Shaping a minibinder against a bacterial GYD domain protein

The target was a bacterial protein containing a GYD domain. Its binding site was mostly helical, with a strand and nearby loops contributing, and it mixed hydrophobic side chains with polar ones.

The target sequence: MKIKILGVYSEDAVKGMKDSSYAARVQQIEAMGSQIDSKLIDCDFLGGDLDVCVTMEVPDWSTALGLKQVIQMSGVFEEIMFYPVVDLDTIIGTMNKFAGVYKAPGKES

The starting binder, 70 residues long: GEEEKEQLRQAIAALQAQLQANNAKMAELVKKLKEGPKNKEEVMQEYAGYFAENWSIVDQIAAHEKKLAQ

The predicted pose of the binder on its target:
Amino acid sequence: MKIKILGVYSEDAVKGMKDSSYAARVQQIEAMGSQIDSKLIDCDFLGGDLDVCVTMEVPDWSTALGLKQVIQMSGVFEEIMFYPVVDLDTIIGTMNKFAGVYKAPGKES
Amino acid sequence: GEEEKEQLRQAIAALQAQLQANNAKMAELVKKLKEGPKNKEEVMQEYAGYFAENWSIVDQIAAHEKKLAQ
């Protein structure tokens, strides 16, 4: 399954990065991914309130949440958020099931 | 000089060896976690420690490589 990981680096992590590079960060993420049967799809460094957005393919949501917990325990991130990538058409299909429960046109006459 | 560059190469090689050793240990810890151990929190904390250490090692390697290229 595909996930988005959004993070804010700790102050200590930012200070350590001054001589680092995009390639060094990607290498770290790829090495971690291989340990949990996961693949790095993309890594964007952001210019705003959030510092990074990582897109990964992971085996399941439990693997993703296990990874989130160990990253939180590491102290490298001030904040870290994991989101499953969802299928909009599946969501719309579910919404339409509830819309069909209310009333059909013309049944009330 | 050339002696300083050789010291940087040796430091990089030592850091790369540590990074590989840490990655191997982290892979073993993932296997332990899949077994559902009673000491799950301790295994997770050990993994988190290697994750943080590797984060720093990667930065140190990059810093040395930058100096070596000067």

All the structures and binding effects here were computed, and none was measured. Changes were made only to the binder, and each round was compared with the best design so far, the working design.

Round one changed Phe51 to Tyr, Ala52 to Phe and Ala63 to Val. On the target, Phe51 had packed against Met32, Ile71, Ser74 and Val76, Ala52 had grazed Ser74 and Val76, and Ala63 had met Asp19. With these applied, predicted binding went down sharply. No reliable pose emerged, perhaps because the added hydroxyl and bulk crowded a hydrophobic patch.

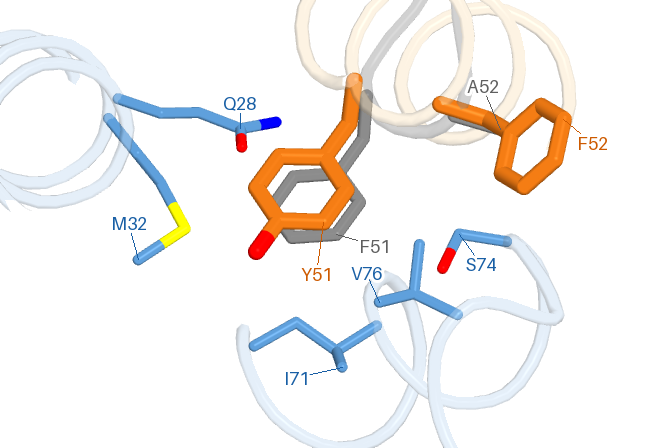
Phe51 to Tyr and Ala52 to Phe near target Met32, Ile71, Ser74 and Val76, with old side chains gray, new ones orange and target residues blue. These views use one predicted model apiece and draw its polar contacts as dashes; the text counts only contacts that most of the models share.

Round two tried Asn23 to Gln, Val30 to Leu and Ala62 to Gly, whose original residues had touched target Gln35, Ile36 and Ser20, respectively. The complex was likely looser. Gln23 kept a hydrogen bond to Gln35, but Leu30 left Ile36 and Gly62 only brushed the target. The salt bridge from binder Lys34 to target Asp37 also vanished, suggesting that the first helix had shifted.

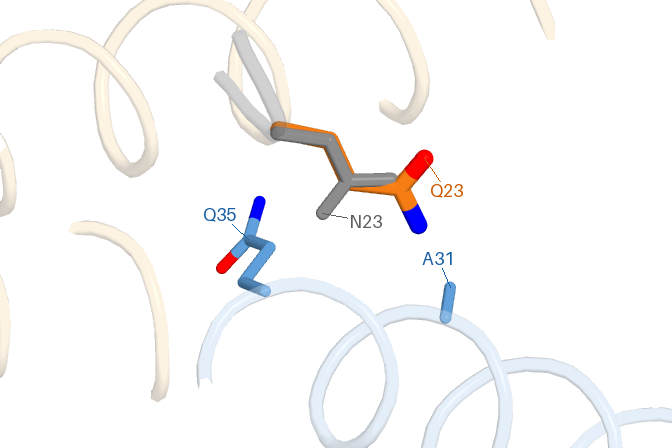
Asn23 to Gln beside target Ala31 and Gln35.

Round three changed Trp55 to Phe. The tryptophan had lain against target Tyr9, Arg25, Val76 and Phe77. With phenylalanine, the binder was predicted to bind far more avidly, and this became the working design. The ring gave up Phe77 but reached Ala13, Met17 and Gln28 on the target, so the smaller aromatic probably seated better in this largely hydrophobic pocket.

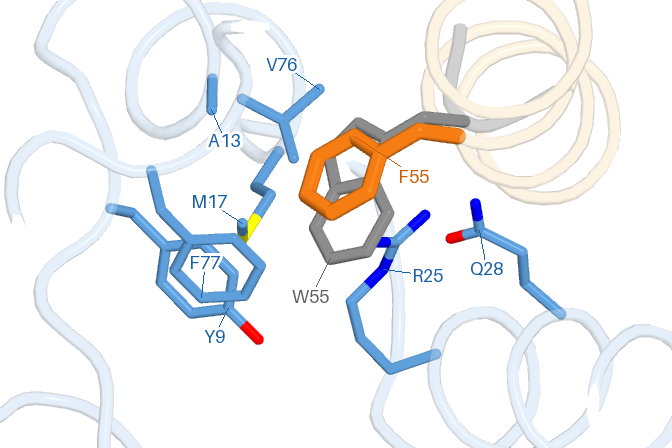
Trp55 to Phe among target Tyr9, Ala13, Met17, Arg25, Val76 and Phe77.

Round four changed Met26 to Trp, where methionine had rested on target Gln35. Think of this as a large downgrade to predicted binding. Tryptophan added contact with target Met32, but binder Asn23 and Tyr47 lost their hydrogen bonds to Gln35. The big ring may have displaced these neighbors.

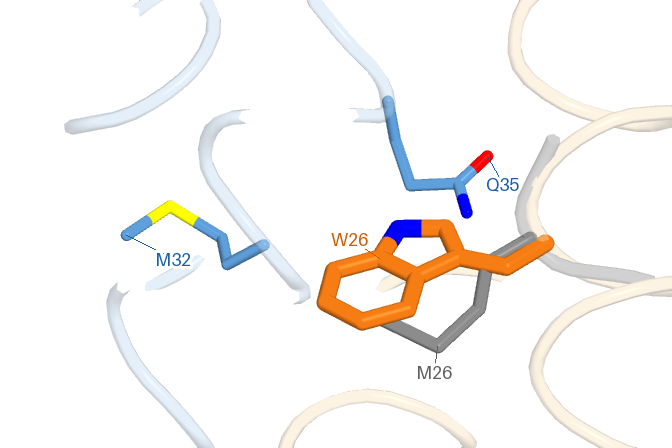
Met26 to Trp beside target Met32 and Gln35.

Round five changed Val58 to Thr, where valine had packed against target Ala24 and Gln28. Afterward, computed affinity was about the same, and valine stayed. Threonine hydrogen-bonded to target Arg25 but lost the Gln28 packing, apparently an even trade.

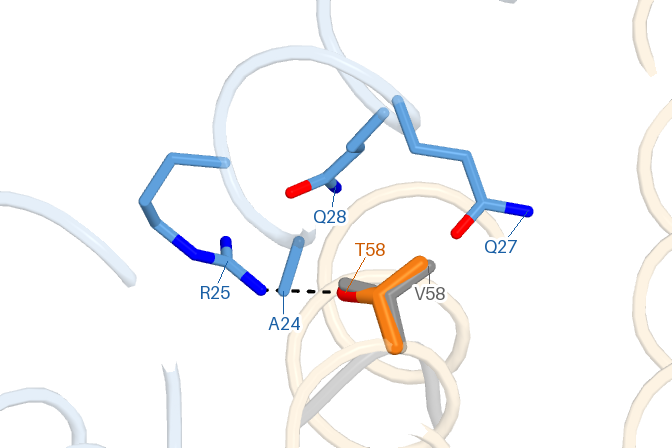
Val58 to Thr near target Ala24, Arg25 and Gln28.

Round six combined Ala13 to Glu, Val58 to Ser and Lys66 to Ala. Binder Ala13 had no lasting target contact, Val58 sat as before, and Lys66 had touched target Asp19 and hydrogen-bonded to the Ser20 backbone. With these applied, predicted binding went down. Ser58 hydrogen-bonded to target Gln28 but lost valine's packing, while Glu13 and Ala66 held no steady contact. Either shortened side chain could have been responsible.

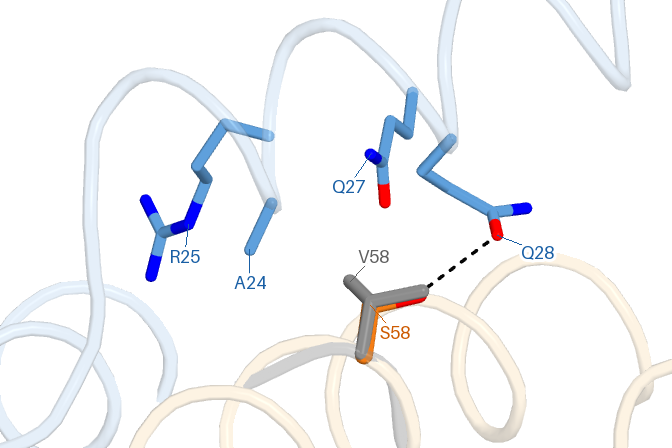
Val58 to Ser near target Ala24 and Gln28.

Round seven combined Met26 to Trp, Tyr47 to Met and Asp59 to Asn. On the target, Met26 had touched Gln35, Tyr47 had met Gln35 and Val70, and Asp59 had hydrogen-bonded to Ser20 and formed a salt bridge with Arg25. The complex was likely tighter, and all three changes were kept. Trp26 now packed against target Met32, Gln35, Leu67 and Val70 and hydrogen-bonded to the Met32 backbone. Met47 retained Val70, while Asn59 traded the salt bridge for a hydrogen bond to the target's Gly16 backbone. Since Trp26 had fared badly alone, flexible Met47 may have made room for it, though neither companion change was tested separately.

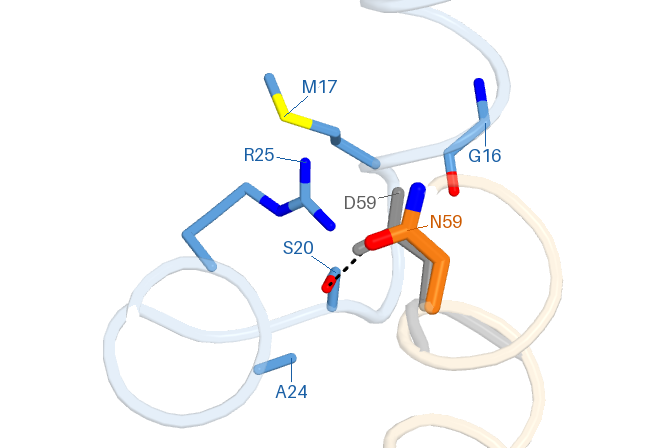
Asp59 to Asn near target Gly16, Met17, Ser20 and Arg25.

Round eight tried Leu19 to Phe, Trp26 to Phe and Ala27 to Val. Leu19 had grazed target Gln27, Trp26 had reached from Met32 across to Val70, and Ala27 had touched Gln35. With these, the binder was predicted to bind far less avidly. Phe19 found target Ala31 and Val27 kept Gln35, but Phe26 lost Gln35, Leu67 and the backbone hydrogen bond. Phenylalanine lacks the indole NH and some of tryptophan's reach, which plausibly contributed.

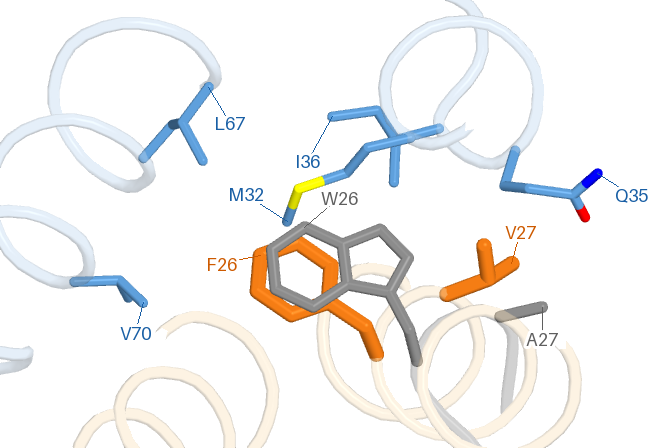
Trp26 to Phe and Ala27 to Val near target Met32, Gln35, Leu67 and Val70.

Round nine changed Asn23 to Thr, where asparagine by now only skimmed target Ala31 and Met32. Think of this as roughly neutral for predicted binding; it was not kept. Threonine packed against target Gln35, seemingly too little to matter alone.

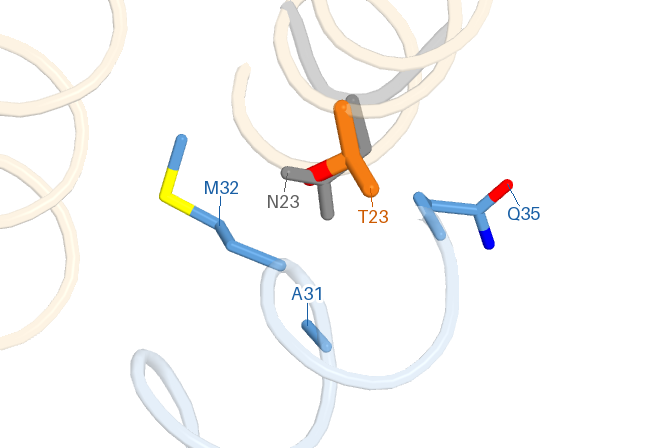
Asn23 to Thr near target Ala31, Met32 and Gln35.

Round ten tried Asn23 to Phe, Ala48 to Met and Phe55 to Lys. Asn23 had hardly touched the target, Ala48 had nestled against its Val70, Met73 and Ser74, and Phe55 had filled the pocket by its Tyr9. Afterward, computed affinity was much lower. The binder found no dependable pose. Burying a charge beside target Arg25 was a likely cost, as was enlarging the closely packed alanine.

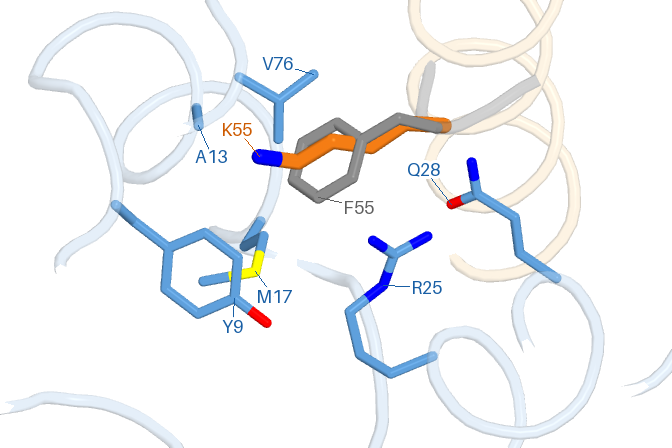
Phe55 to Lys laid onto the working design's pose, near target Tyr9, Met17, Arg25 and Val76.

Round eleven combined Lys34 to Ile, Ala52 to Ser and Phe55 to Met. Lys34 had formed a salt bridge with target Asp37, Ala52 had met Ser74, and Phe55 had occupied its pocket. With these applied, predicted binding fell steeply. Ile34 made no lasting contact, Ser52 made only faint ones, and Met55 merely grazed target Arg25. Losing both the salt bridge and the pocket packing probably loosened the interface.

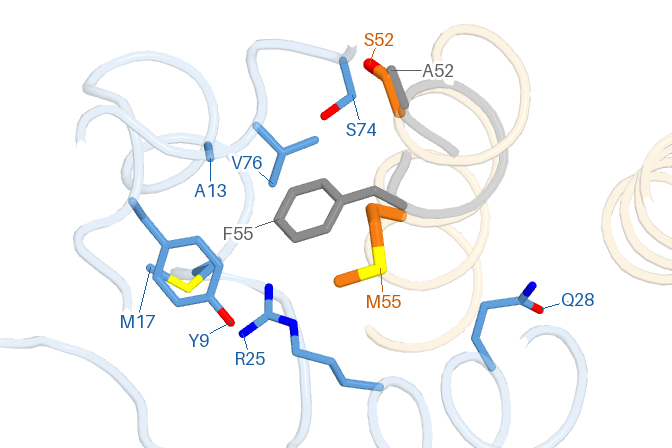
Phe55 to Met and Ala52 to Ser near target Tyr9, Arg25, Ser74 and Val76.

Round twelve combined Asn23 to Thr, Ala24 to Lys and Val58 to Thr. Asn23 had skimmed target Ala31 and Met32, binder Ala24 had no steady contact, and Val58 had packed against target Ala24 and Gln28. The complex was likely tighter, and these changes entered the working design. On the target, Thr23 packed against Ala31 and Gln35, while Thr58 kept valine's contacts, added Gln27 and hydrogen-bonded to Arg25. Lys24 stayed clear of the interface. Each threonine had been neutral alone, so small gains may have added up, although an indirect effect of lysine remained possible.

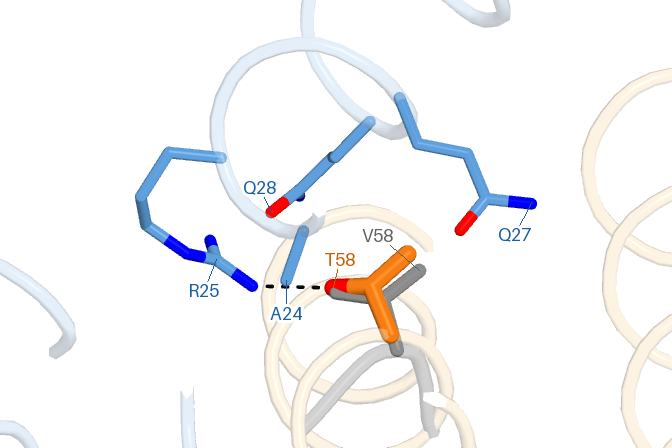
Val58 to Thr near target Ala24, Arg25, Gln27 and Gln28.

Round thirteen tried Ala52 to Ile, Phe55 to Arg and Ala63 to Glu. Ala52 had brushed target Ser74 and Val76, Phe55 had sat in its pocket, and Ala63 had brushed target Asp19. With these, the binder was expected to bind far less avidly. No trustworthy pose appeared. Both new charges would have faced like charges on the target, Arg25 and Asp19, so repulsion was one possible cause.

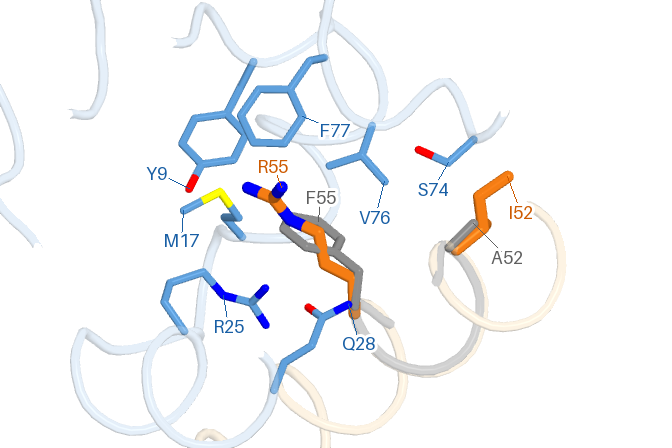
Phe55 to Arg and Ala52 to Ile laid onto the working design's pose, near target Tyr9, Arg25, Ser74 and Val76.

Round fourteen changed Ala62 to Arg, where alanine had rested on target Ser20. Think of this as a major downgrade to modelled binding. Arginine hydrogen-bonded to target Ser21, but binder Asn59 lost its packing against target Met17, and binder Lys66 lost its bond to the Asp19 backbone. The long side chain may have pushed this loop away.

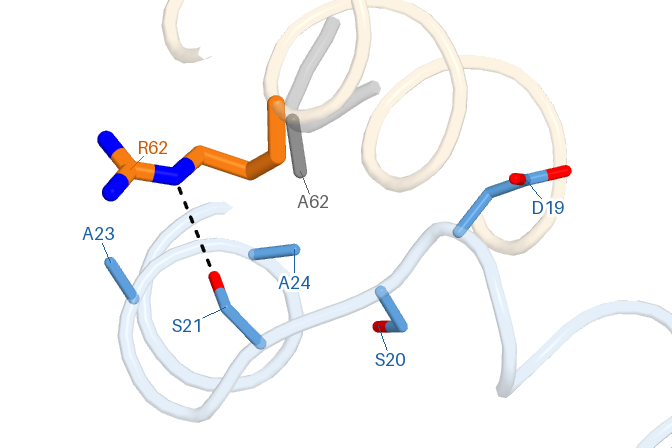
Ala62 to Arg near target Asp19, Ser20 and Ser21.

Round fifteen changed Phe55 to Met alone. The ring had packed against target Tyr9, Ala13, Met17, Arg25 and Val76. Afterward, predicted affinity was lower. Methionine reached the same residues, but binder Phe51 lost target Phe77 and binder Asn59 lost Met17. A flexible chain probably filled the pocket less firmly than a flat ring.

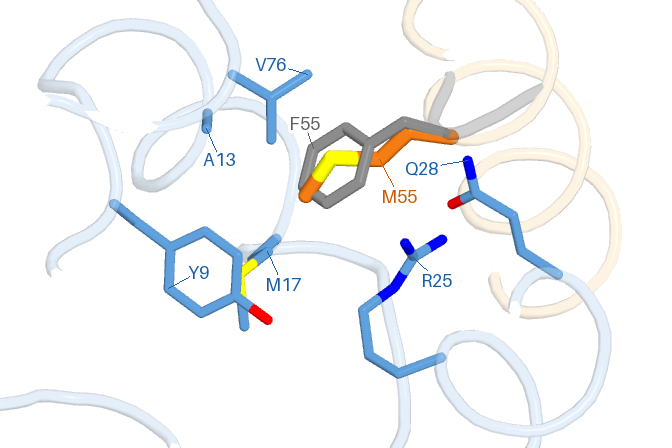
Phe55 to Met among target Tyr9, Ala13, Met17, Arg25 and Val76.

Round sixteen combined Leu19 to Arg, Lys34 to Ala and Phe55 to Leu. Leu19 had packed against target Gln27, Lys34 now only grazed Asp37, and Phe55 had held its pocket. With these applied, predicted binding dropped sharply. No convincing pose formed. Leucine may have fitted the pocket poorly, but the changes could not be disentangled.

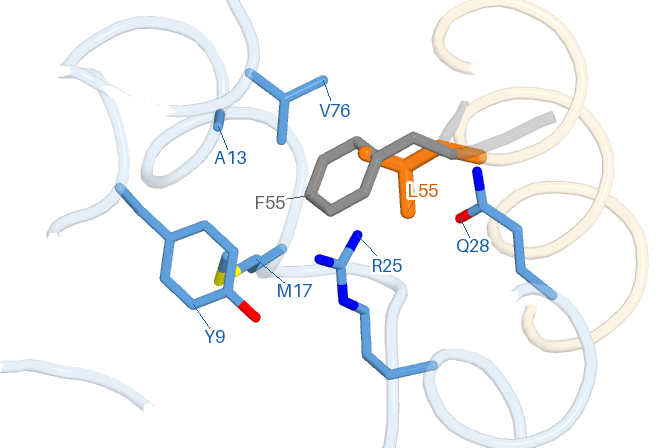
Phe55 to Leu near target Tyr9, Met17, Arg25 and Val76.

Round seventeen tried Val30 to Gln, Phe55 to Tyr and Thr58 to Ser. On the target, Val30 had touched Ile36, Phe55 its usual pocket, and Thr58 Ala24, Arg25, Gln27 and Gln28. The complex was likely looser. Gln30 kept Ile36, Tyr55 hydrogen-bonded to the target's Ala13 backbone but lost Met17, and Ser58 retained only the Arg25 bond. Hydrogen bonding apparently did not make up for lost packing.

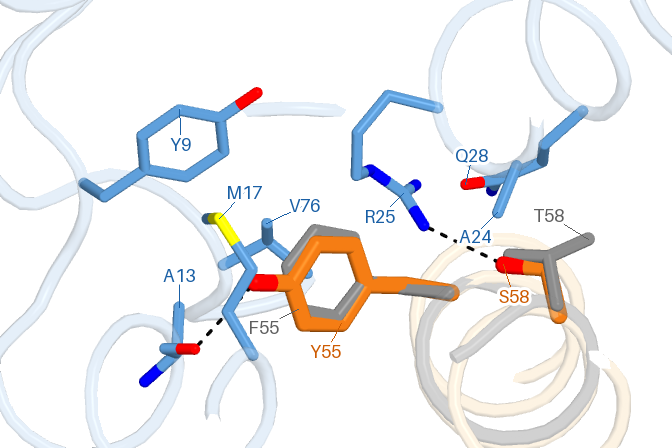
Phe55 to Tyr and Thr58 to Ser near target Ala13, Met17, Ala24, Arg25 and Gln28.

The best design overall came from round twelve. It carried Thr23, Lys24, Trp26, Met47, Phe55, Thr58 and Asn59, and was predicted to bind far better than the start, with a confidently modelled interface.

Its sequence: GEEEKEQLRQAIAALQAQLQANTKKWAELVKKLKEGPKNKEEVMQEMAGYFAENFSITNQIAAHEKKLAQ

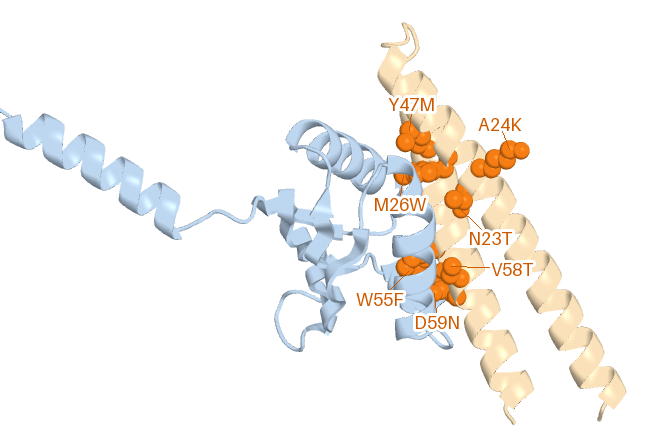
The final complex, with the target pale blue, the binder pale orange and side chains that differ from the start as orange spheres.

What the predictions favored most clearly was phenylalanine at binder position 55, in the pocket of target Tyr9, Ala13, Met17, Arg25 and Val76. Phe51 covered the neighboring hydrophobic patch, and Met44 and a small Ala48 lay against target Val70 and Met73. Tryptophan at 26 bridged target Met32 and Val70, but was favored only alongside Met47 and Asn59. Around this core, the predictions favored compact side chains that still packed: threonine at 23 and 58, valine at 30 and alanine at 62, with Asn59 and Lys66 hydrogen-bonding around target Ser20. They argued against bulk at 62 and, less certainly because other changes came along, against charge at 55, larger residues at 48 and 52, and serine at 58.